Q: How does a small helical protein grip a site where exposed aromatic and aliphatic side chains mingle with charges and backbone polar groups? The target is a GDSL-type esterase/lipase family protein from unclassified Roseateles, possibly just one domain of it.

Target: MKRRRVLHPTLVGFLVSLAGLTELTVAAEPVPGTVVLEGFQANPARPRQRLLVVGDSTAVGTGASAPAQSLVGLIGRAHPDWMIRNLALDGAKLEDIAAQLRVGAESYDRLLILGGGNDVIRLSSLPQMREQLNTILSLAKQRSSTVVLMPAGNVGNAPFFFWPLSRWMTQRSRELHALAAQLAAVHEVSYVRLFKERAEDPFVAQAKLLHADDGIHPSDAGYALWLRELQAQAPGLF

Starting 78-residue minibinder: DREERRRRLRRQLERLFRRLDELSDGPASEEVIREFVLVVIQMQMIAMALGYDHRVFAAAIKDDVQEKFERLERKLAR

In silico complex, binder last:
Amino acid sequence: MKRRRVLHPTLVGFLVSLAGLTELTVAAEPVPGTVVLEGFQANPARPRQRLLVVGDSTAVGTGASAPAQSLVGLIGRAHPDWMIRNLALDGAKLEDIAAQLRVGAESYDRLLILGGGNDVIRLSSLPQMREQLNTILSLAKQRSSTVVLMPAGNVGNAPFFFWPLSRWMTQRSRELHALAAQLAAVHEVSYVRLFKERAEDPFVAQAKLLHADDGIHPSDAGYALWLRELQAQAPGLF
Amino acid sequence: DREERRRRLRRQLERLFRRLDELSDGPASEEVIREFVLVVIQMQMIAMALGYDHRVFAAAIKDDVQEKFERLERKLAR
């Protein structure tokens, strides 16, 4: 079978045959266009409400031009009298989000969980995701009576993923959201559905506008769309 | 050191290209296909860390990745 050659000079030298490998290691360094950022924080002098945010890069605001333009930053703008503590970390999986919820013991008026996308990308098993979501929701309810679970959208619709990767990412995203809806109901947590099939997803129709340059994370406009979804699906909470 | 980081990333990318060949040439299983997908994702992320646009790199590898994946799927279906 004839392999199509690409004229990009740095790729020609990569096709080298070697003996088998037993383990792969992913580089720890950030990709270009993704910067490790402190997630948006807010500490007004006399806060009317206290919000805890846990999650991954989408809670950190990766892809936004600044923390203030992230989803959490936009919440802060809508509620300048809220205290916001953001414990999110880039690359966090569900098990890491559970660990974030173990930091401190303070109660909050609201708790927002923004994650699950890394479990989709790294192909975490359905039983692992179920176990970790149960733990997360149980821990979250100990910290606030008002908990919102807002998993990443359809990962397979991100420009970064081509077929067949995109198909796997969409199927895993669908499974994550089915679990999230089920377990949120069990734990009396509000669930926000960002998942859409390709034909219905504005992140496909306006892919360039709504994605950051990395083709994975939302842009400023993408995070603004997420705020609208949050406010529509959890009315009166944000 | 940026130069040493780039050398490490290039070596990792070379290893991943070799691993992709090994997976596609070997016996198929759900675990092999899972590793294949993860390897391609890692390759794309490393290429971005090396300064490649994700669209340019994806275009460079897409036909090879799709052919190898289809081979694995055919083996698994048997």

A: It has to cover oily surface while finding partners for the polar groups it buries. Every structure and effect here is a prediction, with no binding measurements involved.

Q: In the first trial, would I regret ordering the binder with A60L and E70R?

A: No, predicted binding improves. Binder Arg70 lies against target Trp163, which the glutamate only grazed, plausibly because arginine's flat end suits an aromatic ring. Leu60 gives up alanine's contact with target Leu11 and just brushes Thr10. The binder also shifts, so credit is uncertain. Both mutations carry forward.

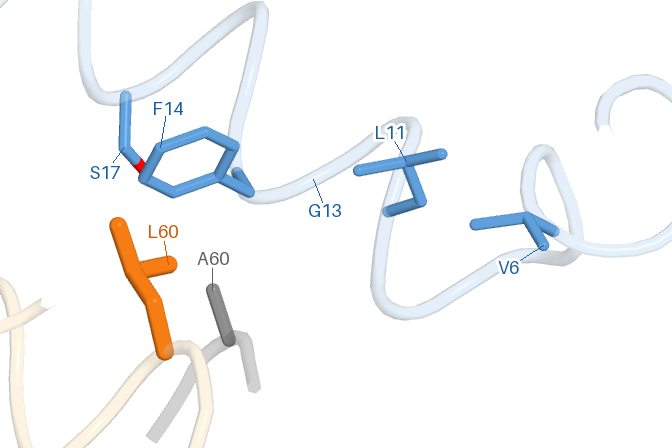
A60L near target Leu11, Phe14 and Ser17, with the old side chain gray, the new one orange and target residues blue. Dashes in these pictures mark polar contacts in a single prediction; the text goes by what most predictions agree on, which may be fewer bonds.

Q: Each trial builds on the best design so far. After D25M and Q44I, does binding go down?

A: Yes, sharply, in the prediction. Binder position 25 has no stable contact either way. Gln44 hydrogen-bonds to the backbone of target Phe160 and touches Phe162; isoleucine cannot make that bond and keeps only Phe160 packing. Binder Met45 and His54 lose contacts too.

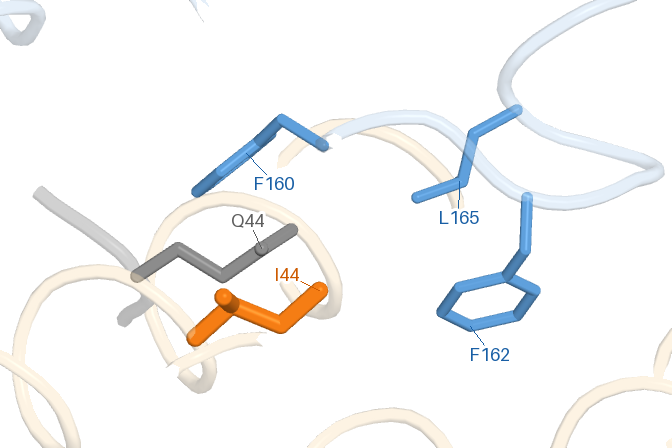
Q44I beside target Phe160, Phe162 and Leu165.

Q: Is Q44I with R70M worth it?

A: Probably not; binding is predicted to fall steeply. The bond to target Phe160 disappears again, and binder Met70 leaves target Trp163. Two large losses sharing Q44I point to the glutamine, though neither isolates it.

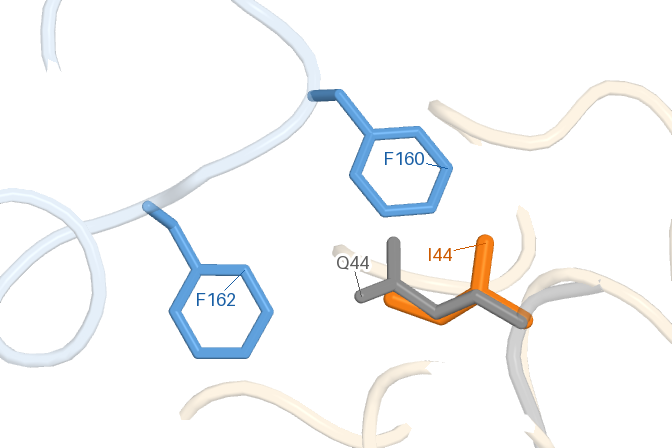
Q44I near target Phe160 and Phe162, with the old binder laid onto the new pose.

Q: How do I61K and R71Y look?

A: Poor; modelled binding deteriorates. Binder Ile61 rests on target Phe162, whereas lysine finds no lasting partner, and position 71 has none in either form. Binder Phe57 reaches Phe162 as Gln44 leaves it, apparently not enough to replace the hydrophobic isoleucine.

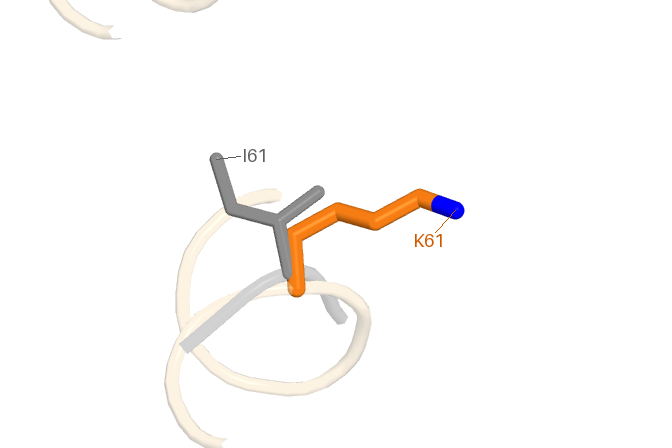
I61K with the old binder laid onto the new pose and no target residue close enough to draw.

Q: Pick the word for F17V with Q66W: stronger or weaker?

A: Much weaker, as computed. Binder Val17 gains contacts with target Val12 and Leu15. Trp66 still touches target Trp163 but loses glutamine's hydrogen bond to its backbone, and binder Arg70 loses that ring. The likelier cause is the disturbance around Trp163.

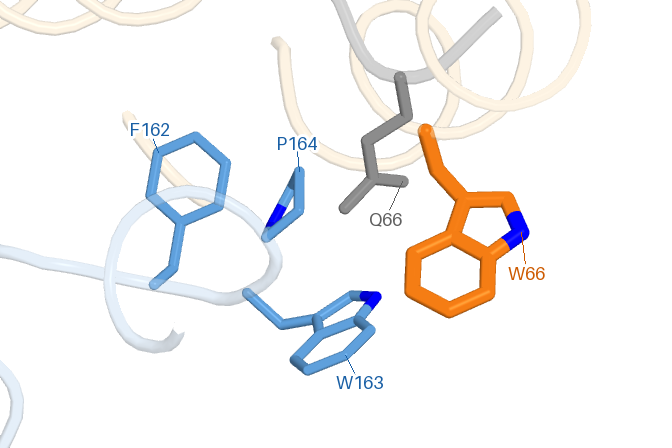
Q66W beside target Phe162, Trp163 and Pro164.

Q: Would I regret ordering D21L with K68R?

A: No, binding is expected to improve. Neither old residue had a steady partner. Binder Leu21 now brushes target Thr10 and Leu11, Arg68 brushes target His8, and binder Phe17 settles on Leu11. Removing a charge near this oily segment may help, though such light contacts explain little. Both mutations are kept.

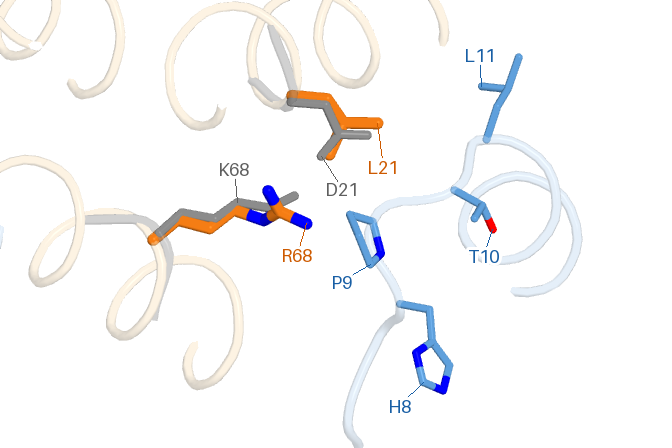
D21L and K68R near target His8, Pro9, Thr10 and Leu11, with the old binder laid onto the new pose.

Q: Does binding drop after R34Q and Y52D?

A: Yes, a large drop is predicted. Binder Gln34 still touches target Leu123 and Trp168 but lacks arginine's hydrogen bond to the Leu123 backbone. Asp52, in a binder loop, keeps tyrosine's neighbours, target Leu21 and Thr25, but puts a charge against leucine. Either could be costly.

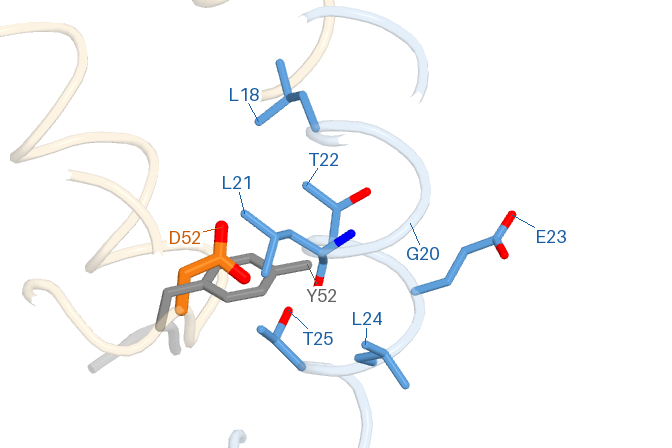
Y52D near target Leu18, Leu21, Thr22 and Thr25.

Q: Are F17M and L50E worth trying?

A: Probably not; predicted binding falls. Binder Met17 keeps phenylalanine's contacts with target Leu11 and Phe14, while Glu50 loses leucine's faint touch on target Thr25. Binder Ile41 leaves target Met169, but other contacts form, so the cause is unclear.

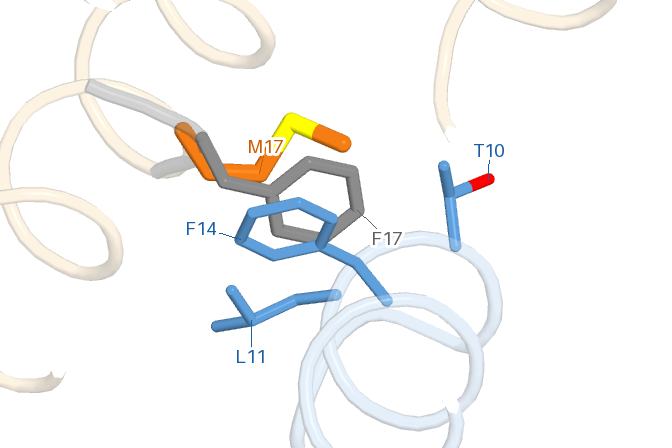
F17M beside target Thr10, Leu11 and Phe14.

Q: How does L13Q with L50H look?

A: Poor, with weaker computed binding. Binder Gln13 keeps target Leu18 and adds Phe14, and His50 skims target Thr25 as leucine did. Contacts don't explain the loss; perhaps polar groups suit these surroundings less well than leucine.

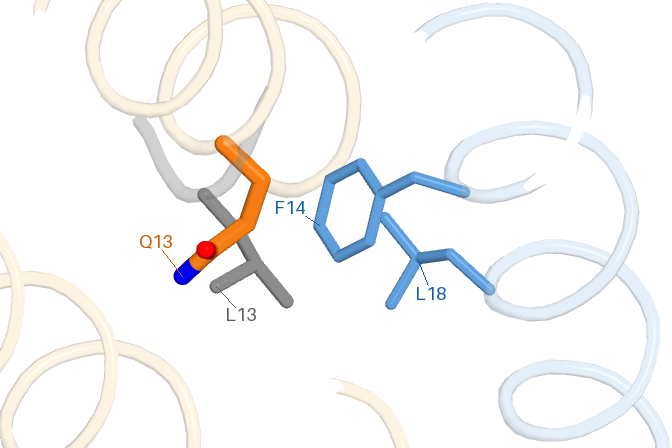
L13Q beside target Phe14 and Leu18.

Q: Stronger or weaker with M45F and F69Y?

A: Stronger, by prediction. Binder Phe45 keeps methionine's contacts with target Phe160 and Ile216 and adds Ile121, suggesting a better-filled hydrophobic patch. Tyr69 stays on target Trp163 and Pro164, while its added hydroxyl allows hydrogen bonds to Arg167 and Trp168. Either may contribute, and both carry forward.

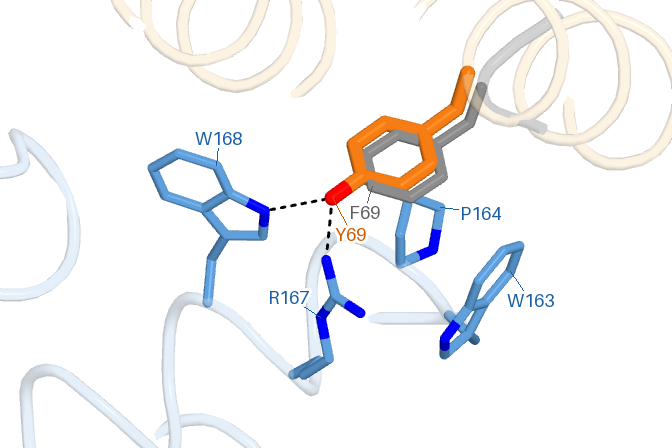
F69Y beside target Trp163, Pro164, Arg167 and Trp168.

Q: Would I regret M48Q with H54F?

A: Not really; predicted binding is about the same, so neither is adopted. Binder Gln48 trades methionine's packing on target Phe160 for a hydrogen bond to the Asp214 backbone. Phe54 retains histidine's packing on target Pro159, Phe160, Asp214 and Gly215 but loses its bond to the Asp213 backbone.

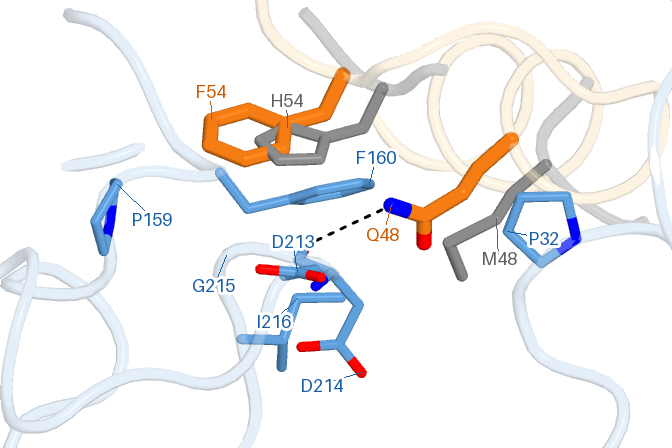
H54F and M48Q near target Pro159, Phe160, Asp213 and Asp214.

Q: Does binding go down with L13F and L60I?

A: No, it stays roughly level in the model, and the best design so far stands. Binder Phe13 loses leucine's light touch on target Phe14 and Leu18. Leu60, by now against target His8, Ser17, Leu18 and Leu21, loses all steady contact as isoleucine. Those contacts seem dispensable when the pose shifts.

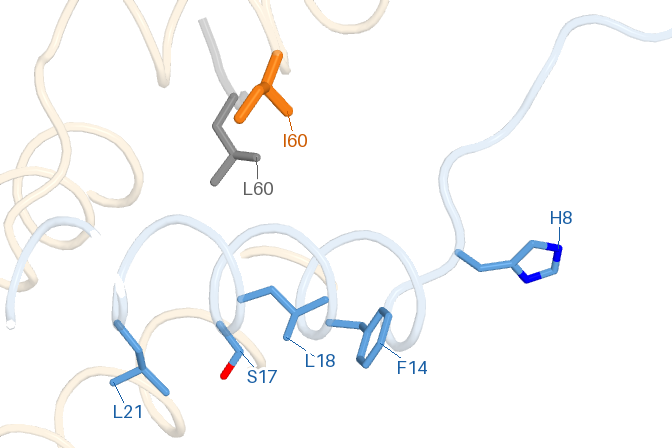
L60I near target His8, Ser17, Leu18 and Leu21.

Q: Is I41Y with L60V worth it?

A: Probably not; a steep fall is predicted. Binder Ile41 sits among target Phe161, Leu165 and Met169. Tyrosine bonds to the target's Ile121 backbone but loses Phe161, and binder Ile33 and Arg34 come off target Trp168. Val60 touches only target Phe14 and Ser17. Since Ile60 was tolerated, tyrosine's bulk is the likelier cause.

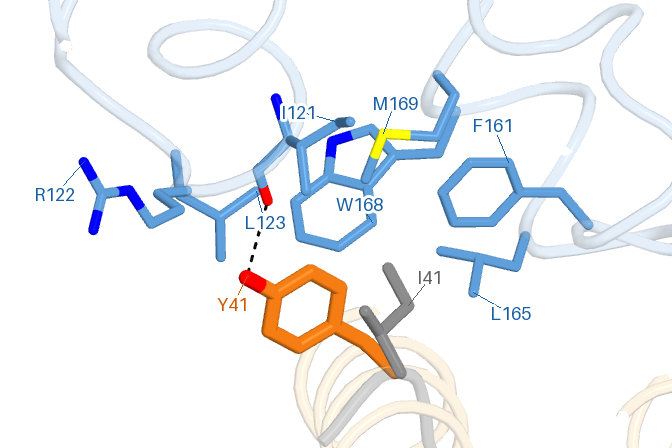
I41Y among target Ile121, Phe161, Leu165, Trp168 and Met169.

Q: How do V56N and D64Y look?

A: Unremarkable, with expected binding about unchanged, so they are left out. Binder Asn56 only skims target Leu21, which valine pressed against. Tyr64 keeps target Leu7 but drops aspartate's hydrogen bonds with Val6 and His8. New contacts from binder Phe17 to target Leu7, Pro9 and Thr10 may compensate.

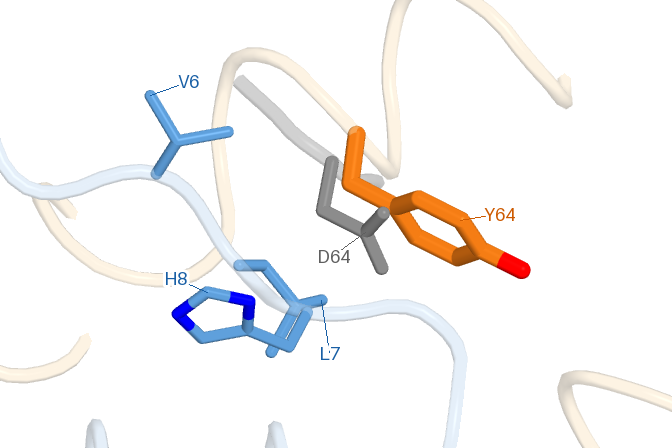
D64Y beside target Val6, Leu7 and His8.

Q: Stronger or weaker for Y52F with D63Y?

A: Neither; predicted binding is about equal, and they aren't kept. Binder Phe52 loses target Leu18 and the hydrogen bond to Thr22, retaining Leu21. Tyr63 exchanges a salt bridge to target Arg3 and a bond to the Val6 backbone for packing on His8. These polar links appear optional.

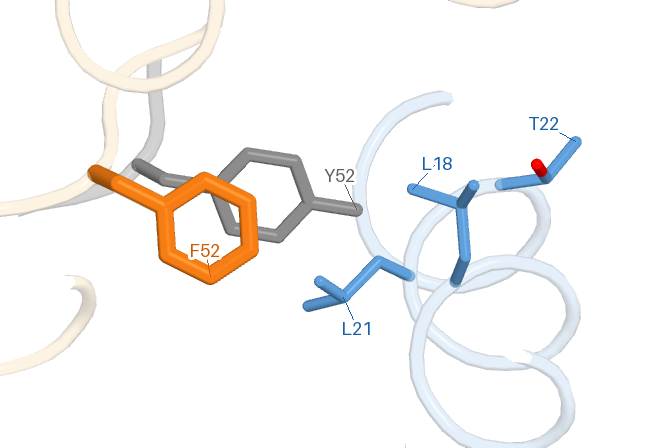
Y52F beside target Leu18, Leu21 and Thr22.

Q: Would I regret L60E with E73D?

A: Not really; computed binding barely changes, so the best design so far remains. Binder Glu60 abandons leucine's packing and only grazes target Arg5 and Ser17. The shorter Asp73 loses the salt bridge to target Arg167, which seems to matter little.

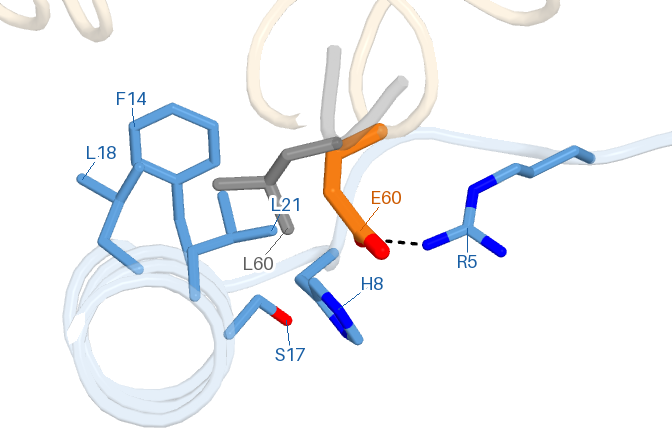
L60E near target Arg5, His8, Ser17 and Leu18.

Q: Does binding decline after Q44F and M48L?

A: Yes, it is predicted to. Binder Phe44 touches target Phe160 and Phe162 but cannot make glutamine's backbone hydrogen bond, and Leu48 loses target Asp214. Binder His54 and Ile61 also shed contacts. As with isoleucine, hydrophobic packing at position 44 seems a poor substitute for that bond.

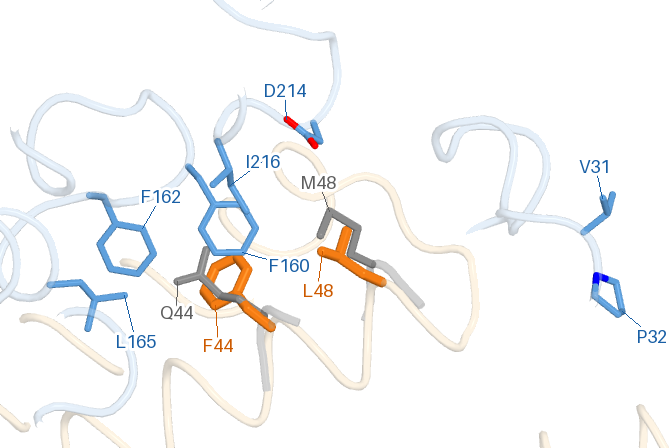
Q44F and M48L near target Phe160, Phe162 and Asp214.

Q: Is M48Q with D63P worth it?

A: Not for binding; little change is expected, and neither carries forward. Binder Gln48 again swaps target Phe160 for a bond to the Asp214 backbone. Pro63 loses aspartate's links to target Arg3, Arg5 and Val6, further suggesting they are expendable.

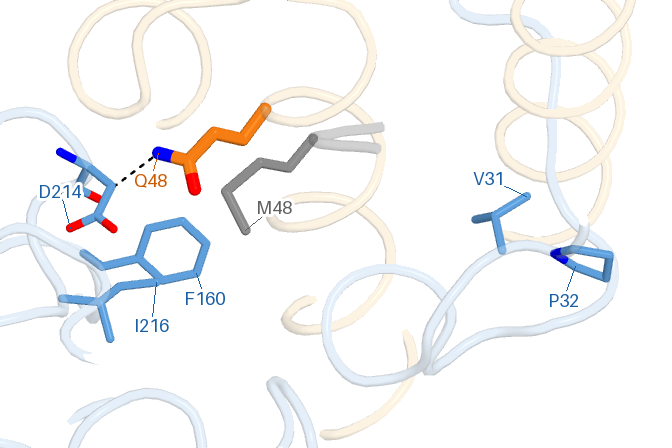
M48Q near target Phe160, Asp214 and Ile216.

Q: Which design is best overall?

A: The one with D21L, M45F, A60L, K68R, F69Y and E70R. Its predicted binding is far better than the start's, and its interface is modelled with confidence.

Final sequence: DREERRRRLRRQLERLFRRLLELSDGPASEEVIREFVLVVIQMQFIAMALGYDHRVFAALIKDDVQERYRRLERKLAR

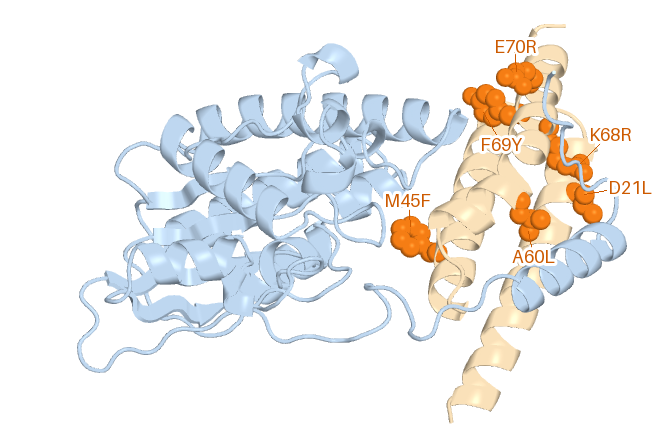
The whole final complex, with the target pale blue, the binder pale orange and side chains that differ from the start as orange spheres.

Q: What does this target want from a binder?

A: The predictions favor hydrophobic cover around target Phe160 to Trp168, secured by hydrogen bonds to the target's backbone. On the binder, that means Gln44, Gln66 and Arg34 for those bonds, compact aliphatic Ile41 and Ile61, aromatic Phe45 and Tyr69, and Arg70 against target Trp163. Binder Phe17, Leu21 and an aromatic residue at 52 cover the target's oily N-terminal segment.

They disfavor nonpolar replacements for binder Gln44 or Gln66, a bulky ring at 41, charge at 52 or 61, and polar residues at 13 or 50. Binder positions 48, 54, 56, 60, 63, 64 and 73 tolerate some substitutions. Because mutations came in pairs, each single-position preference remains an inference.